The surface that the binder covers lies on a response regulatory domain-containing protein from Comamonadaceae. It consists of a β-strand, a neighbouring helix and the loops around them, where hydrophobic side chains sit among lysines and arginines. The binder is a 63-residue miniprotein. Every structure here is computed, and each change in binding is a prediction rather than a measurement.

Target sequence: MSDRSPQDILLVEPSSLTGSIIVATARQLNLPVVRQVNSVRMAQQRLSHQSYAGVIVSLDEQEQEAVALLEQVRNDTLAVSADVPVAVTTTQVDASTAVKMKALQVRRVLIKPFKVRDVIATIGLLKDR

Starting binder sequence: MTLADVLNNPPKGYRLVSIDLDSPEEPESYSEEEDPYGLSYYVNLEDEDGNKMTVEFRKIGAQ

Predicted starting complex, target first:
């Protein structure tokens, strides 16, 4: 296996506190390195230039932008693979959003507030082929 | 009970934890009659005592 940083997880999370807990947890448990950005705009910049093993996107605060980003990923318009594993986090979800996430090949919707174990499991889900 | 019913009104005492959307196709159960875009939604819930419930929906509105 070549290890040229395609093993990192991109985390799009507006909360610095939530993001830092996830980043630290992954490091402590020798999971893939989690790289946080706090906005969809920064996520688009990263995905336009870098490869990742998976992406976790919060739908809170910027849901329309997050959905548009995921559409860009799946339409093969960015540098990241169009089939990159994706999970989302959100405070609330309704049926139309769940259907949209499935259509965008999102693997999991994780509801906030979440437990450390659920974050670990979600990173593992994205890491598995 | 529908996917919308559970997401909007979880069973009393339960809260939503996650929805699993990535079901690998099962070779024995796959058929062209099923919707290929996402046949299952696994809604995971938990009560205040930590008891878990998983509800499966094969299509929107299916039982």
């Amino acid at each position: 296996m070549s290890d040229r940083s395609p093993q990192d997880i991109l985390l799009v999370e507006p909360s610095s506190l939530t993001g830092s807990i996830i980043v630290a947890t992954a490091r402590q448990l020798n999971l893939p390195v989690v790289r946080q950005v706090n906005s969809v705009r920064m996520a688009q910049q990263r995905l336009s230039h870098q490869s990742y093993a998976g992406v976790i996107v919060s739908l809170d605060e910027q849901e329309q932008e997050a959905v548009a980003l995921l559409e860009q990923v799946r339409n093969d318009t960015l540098a990241v693979s169009a089939d990159v594993p994706v999970a989302v986090t959100t405070t609330q979800v309704d049926a139309s959003t769940a259907v949209k996430m499935k259509a965008l090949q999102v693997r999991r919707v994780l509801i906030k507030p979440f437990k450390v174990r659920d974050v670990i499991a979600t990173i593992g889900l994205l890491k598995d082929r | 009970m529908t996917l919308a019913d559970v997401l909007n009104n979880p069973p009393k005492g339960y809260r939503l934890v996650s929805i699993d959307l990535d079901s690998p196709e099962e070779p024995e159960s796959y058929s062209e009659e099923e919707d290929p875009y996402g046949l299952s939604y696994y809604v995971n819930l938990e009560d205040e005592d930590g008891n878990k419930m998983t509800v499966e929906f094969r299509k929107i509105g299916a039982q």

In the starting model, binder strand 1 pairs with the target strand, while binder helix 1 and strand 3 rest against the target helix and the loop before it. Residues numbered up to 63 below are the binder's, and higher numbers are the target's. Each mutant is built on and compared with the working design, the best so far, which is initially the starting sequence.

The first mutant combines L3→V, I19→L and K52→N. In helix 1, L3 touches target A95; in strand 1, I19 lies against V93 and V109; and in strand 4, K52 sits near the like-charged R117. The combination is predicted to be strongly deleterious. L19 keeps the backbone hydrogen bond to V109 but no longer packs against it, and V3 and N52 make no lasting contact. Lost hydrophobic packing probably outweighs any relief of charge repulsion.

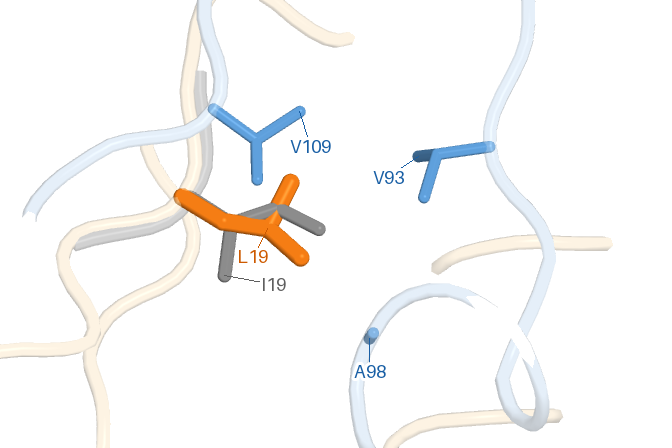
I19→L, with the old side chain in gray, the new in orange, and target V93, A98 and V109 in blue. Dashes in these pictures mark polar contacts in a single prediction; some don't hold up in repeat predictions, and the text doesn't count them.

D20→Q and D22→Y replace aspartates that form salt bridges with target R108 and R107, respectively. They come with the loop mutations Y37→F, which alters a residue grazing K102, and I60→F, at a position without steady contact. The predicted effect is strongly deleterious, and the binder can no longer be placed reliably. Removing both acids opposite the arginines is a plausible cause.

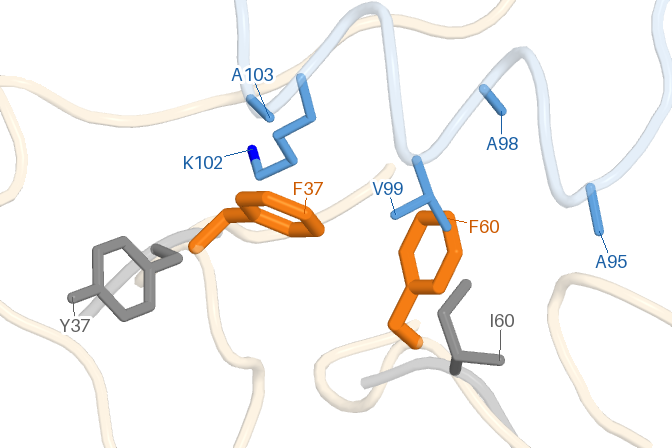
I60→F and Y37→F, superimposed on the earlier pose, with target A95, A98, V99 and K102.

I19→E, D22→A and Y41→Q alter the packing on target V93 and V109, the salt bridge to R107, and a strand 3 tyrosine that covers A98, V99 and K102. Together they are predicted to be highly deleterious. No dependable pose emerges, perhaps because polar side chains are costly to bury against these largely nonpolar patches.

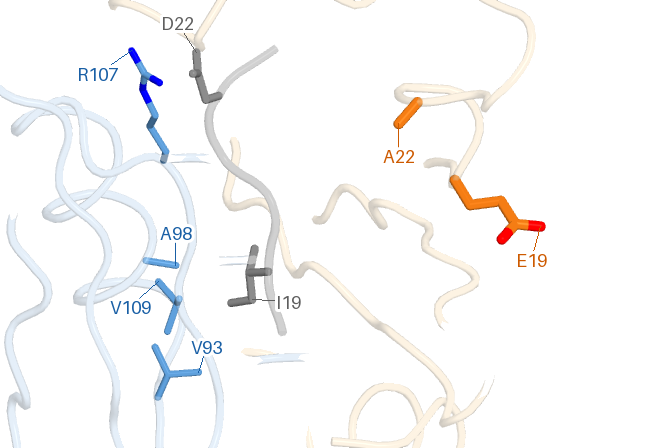
I19→E and D22→A, laid onto the earlier pose, with target V93, R107 and V109.

S18→F enlarges a strand 1 residue lying against target R108 and L110. It is accompanied by S29→D, N44→R and R58→E, at positions with no steady contact. This mutant is predicted to be beneficial and becomes the working design. The pose shifts: F18 keeps the serine's partners, L16 reaches target I111, and E58 and D47 form salt bridges with K115 and K102, although I19 leaves V93. Fuller coverage of L110 and the charge reversal on strand 4 may both help, but their effects cannot be separated.

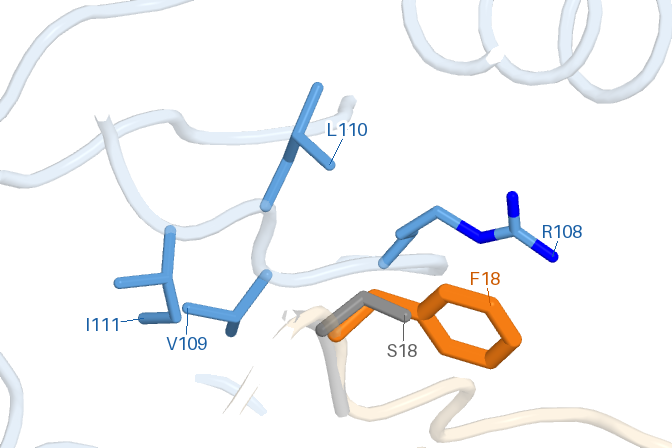
S18→F beside target R108, V109, L110 and I111.

In this background, L3→K, L16→V and I19→D change side chains that rest on target A98, I111 and V109, respectively. The prediction is strongly deleterious, with no convincing placement of the binder. Charges at two hydrophobic contacts are the likely difficulty, especially an aspartate in the middle of the paired strand.

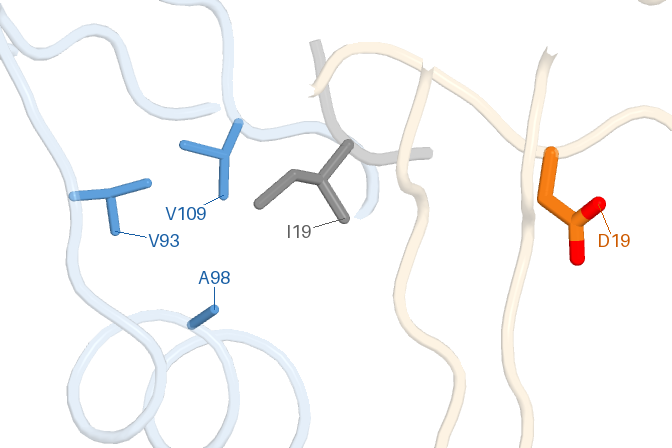
I19→D, overlaid on the earlier pose, with target V93, A98 and V109.

Another mutant carries A4→W, I19→F, D22→K and D47→Q. A4 only brushes target A95, I19 contacts V109, and D22 and D47 now pair with R129 and K102. These mutations are predicted to be severely deleterious, and the pose becomes uncertain. The aromatic rings may crowd the interface, while the loss of two acids would weaken attraction to a basic surface.

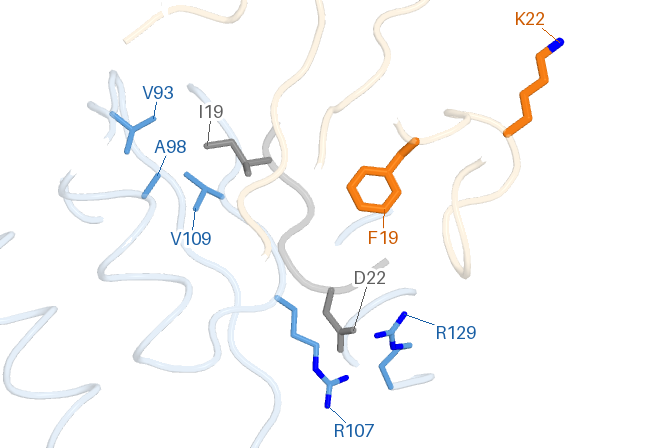
I19→F and D22→K, placed on the earlier pose, with target V93, R107, V109 and R129.

R15→F, V17→M, F18→H and D20→E all fall in strand 1. R15 hydrogen-bonds to the backbone of target P113, V17 pairs with I111, F18 covers R108 and L110, and D20 bridges to R108. The set is predicted to be strongly deleterious. In a shifted pose, M17 and H18 reach D118 and E20 keeps its salt bridge, but the P113 bond and the bridges to K102 and K115 disappear. The new contacts apparently fail to repay these losses.

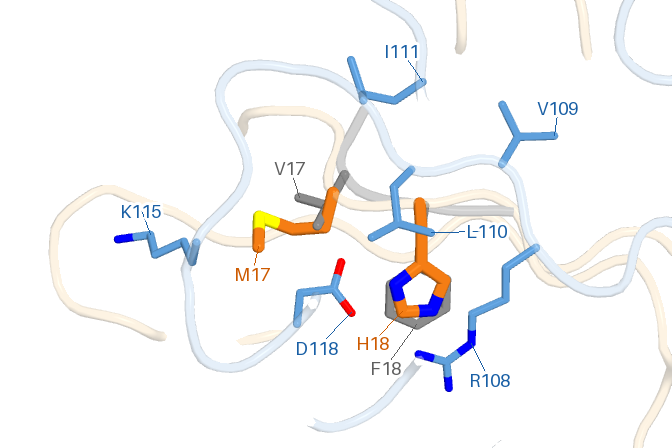
F18→H and V17→M with target R108, L110, K115 and D118.

R15→V, D20→Y and D47→E replace the partners of target P113, R108 and K102. The result is predicted to be deleterious. V15 loses contact, Y20 lies against R108 without a charge to offer, and E47 merely skims V99. The loss of these polar interactions probably accounts for the decline.

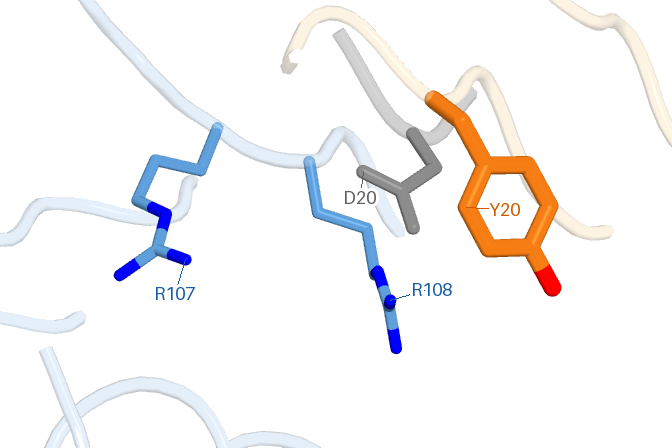
D20→Y beside target R107 and R108.

L7→M, D20→P and L21→A affect a helix 1 contact with target A95, the R108 salt bridge, and a loop leucine nestled among M101, K102 and V106. A strongly deleterious effect is predicted, and no reliable complex is obtained. Proline may distort the end of the paired strand, and alanine would leave much of the leucine's pocket empty.

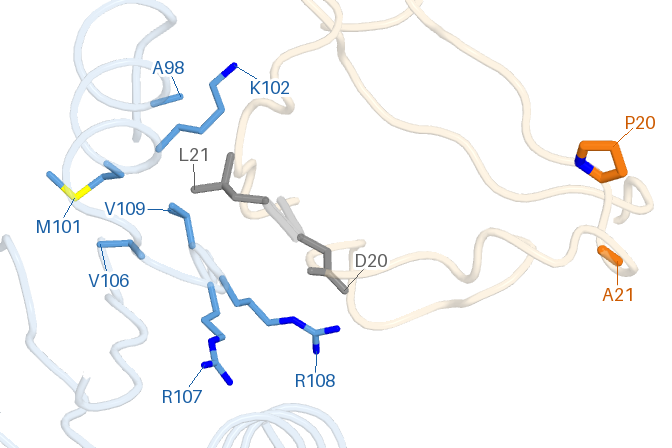
L21→A and D20→P, superimposed on the earlier pose, with target M101, K102, V106 and R108.

I19→W, at the contact with target V109, is combined with D22→E and P24→E, in loop residues that both touch R129. This mutant is predicted to be highly deleterious. W19 keeps the strand pairing and spreads over A98, M101 and K102, but L21 loses M101 and neither glutamate holds R129. The indole may compete with L21 for space, so its wider contact need not mean a better fit.

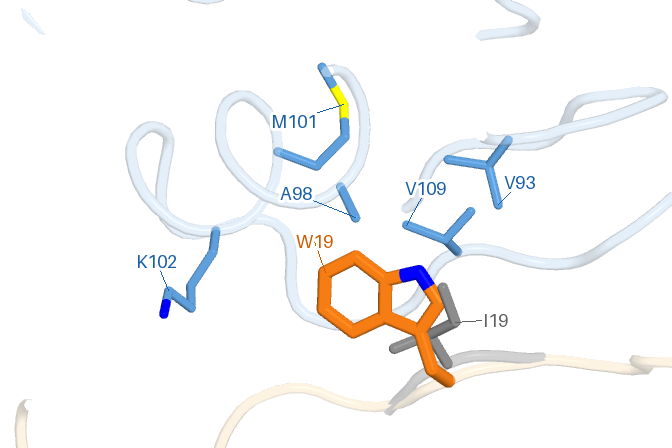
I19→W among target V93, A98, M101, K102 and V109.

Of the residues changed by P11→R, V17→A and E46→K, only V17 engages the target steadily, through its backbone bond to I111. The mutations are predicted to be beneficial, and all three are carried forward. A17 preserves that bond, helix 1 regains contacts with D94 and A95, and the L21 backbone bonds to K102, while the D47 salt bridge and the packing of I19 on V109 are lost. A smaller residue at 17 may let the strand settle differently, but the contacts do not clearly explain the gain.

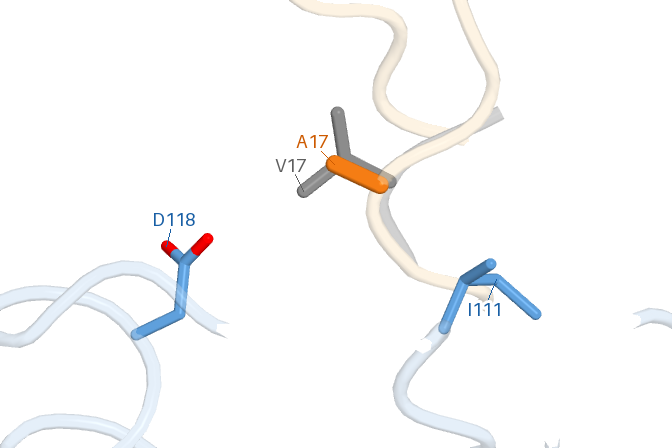
V17→A with target I111 and D118.

A17→V, F18→S and E58→R restore three starting residues, at positions that touch target I111, the R108 and L110 pair, and K115, respectively. Reversion is predicted to be strongly deleterious. V17 and S18 retain their partners, but R58 loses the salt bridge to K115, as expected when like charges meet. At least one of these positions therefore seems to have contributed to the earlier gains.

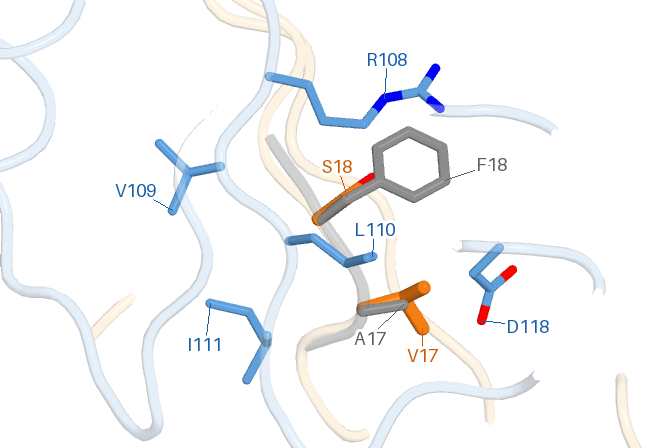
F18→S and A17→V with target R108, L110, I111 and D118.

F18→Q changes the residue over target R108 and L110 again, alongside Y37→N and M53→F, where there is no lasting contact. The predicted effect is beneficial, making this the new working design. Q18 still lies on both partners, F53 lightly touches A98 and V99, and L21 extends to V109. An aromatic ring at 18 thus appears unnecessary, perhaps because glutamine can cover L110 with its methylene groups while presenting a polar tip near the arginine.

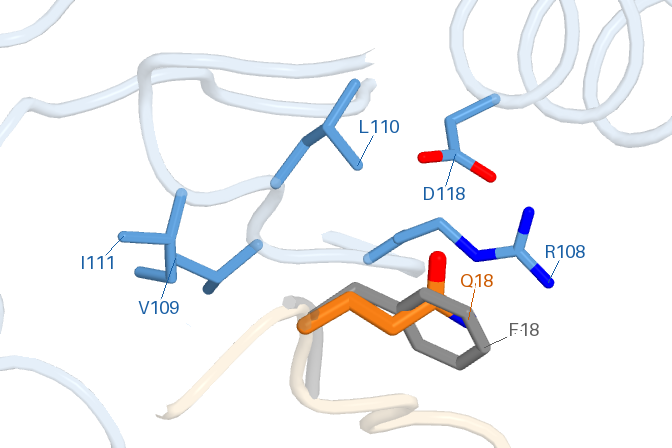
F18→Q with target R108, L110, I111 and D118.

L7→I, D20→L and D22→H replace a leucine resting on target D94 and A95, the acid paired with R108, and another acid that now only grazes K102 and R107. The mutant is predicted to be severely deleterious, and its position on the target is unresolved. Removing negative charge beside the arginines is again a likely contributor.

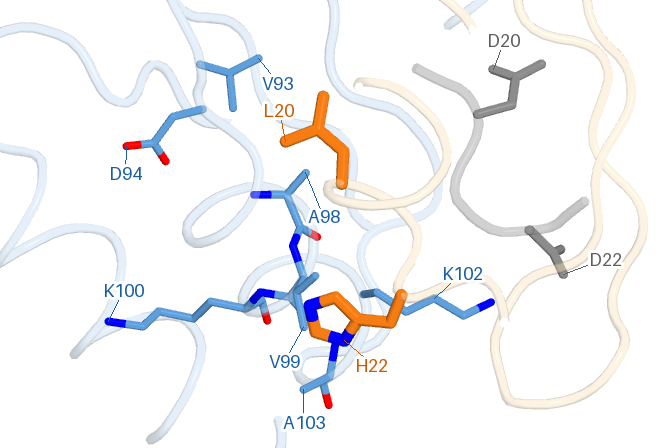
D20→L and D22→H, laid onto the earlier pose, with target V93, D94, A98 and K102.

L21→F comes with N51→S and E58→D. L21 fills the pocket lined by target M101, K102, V106, R107 and V109, N51 brushes V99 and K102, and E58 now sits near the like-charged D118. The combination is predicted to be deleterious. F21 adds contacts with A98 and R108, S51 meets K102, and D58 bridges to K115, yet the backbone bond from position 21 to K102 is lost. The ring may be too bulky for the loop to sit as before.

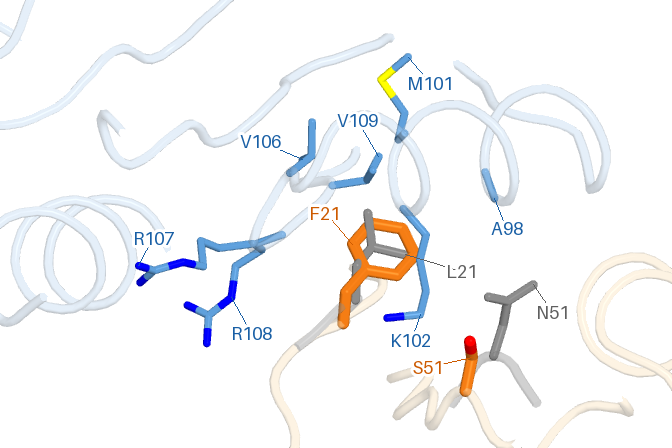
L21→F and N51→S with target A98, M101, K102 and V106.

L3→A, D20→G and L21→M alter the contact with target A95, the R108 salt bridge and the same pocket. Here the prediction is strongly deleterious. A3 and G20 hardly reach the target, and M21 holds only K102 and R107, giving up M101, V106 and V109. The interface probably suffers from losing hydrophobic burial and charge pairing together.

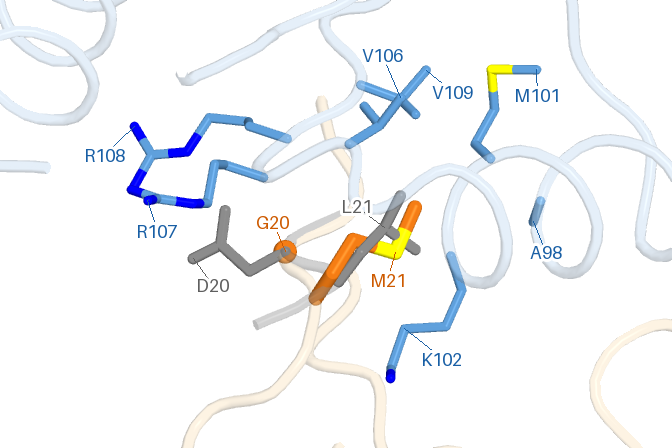
L21→M and D20→G with target M101, K102, V106, R107 and R108.

A4→Y, A17→F, L21→Y and Q63→W introduce aromatic side chains. A4 and Q63 skim target A95 and K115, A17 pairs with I111, and L21 occupies its pocket. These mutations are predicted to be deleterious. F17 gains L110 and D118, W63 lies on K115, and Y21 hydrogen-bonds to the backbone of A98. Like F21, however, Y21 lacks the backbone bond to K102, which again suggests that a ring fits less well.

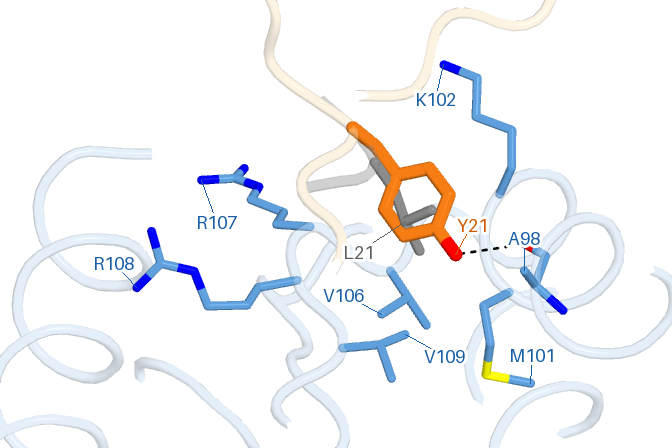
L21→Y with target A98, M101, K102, V106 and V109.

The best design overall is therefore the working design that emerges from F18→Q, Y37→N and M53→F. Relative to the start it carries P11→R, V17→A, S18→Q, S29→D, Y37→N, N44→R, E46→K, M53→F and R58→E. Together these are predicted to be strongly beneficial, and the interface is modelled with confidence.

Final binder sequence: MTLADVLNNPRKGYRLAQIDLDSPEEPEDYSEEEDPNGLSYYVRLKDEDGNKFTVEFEKIGAQ

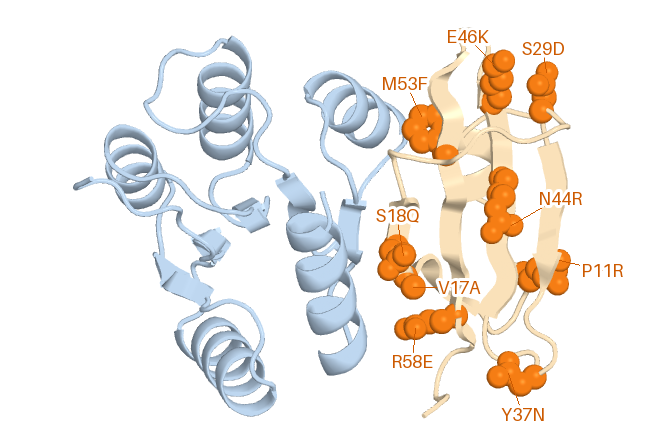
The final complex, with the target in pale blue, the binder in pale orange and side chains that differ from the start as orange spheres.

The predictions favor a binder that extends the target's β-sheet, with backbone hydrogen bonds from positions 17, 19 and 21 to target I111, V109 and R107. Along this segment they favor isoleucine at 19, aspartate at 20 to pair with R108, and leucine at 21 to fill the pocket beside M101 and V106. A small residue at 17 and a side chain at 18 that can lie across R108 and L110, such as glutamine or phenylalanine, accompany the improvements. Around this core, leucines at 3 and 7 rest on target A95, L16 covers I111, R15 bonds to P113, and glutamate appears preferable to arginine at 58.

The predictions disfavor charged or aromatic residues at 19, and even leucine there, as well as any tested replacement of D20 or L21. They also caution against adding bulk simply to touch more of the target. Because every mutant changes several positions, these preferences are inferred from recurring patterns, which point to an intact paired strand, closely fitting aliphatic side chains and an acid facing target R108.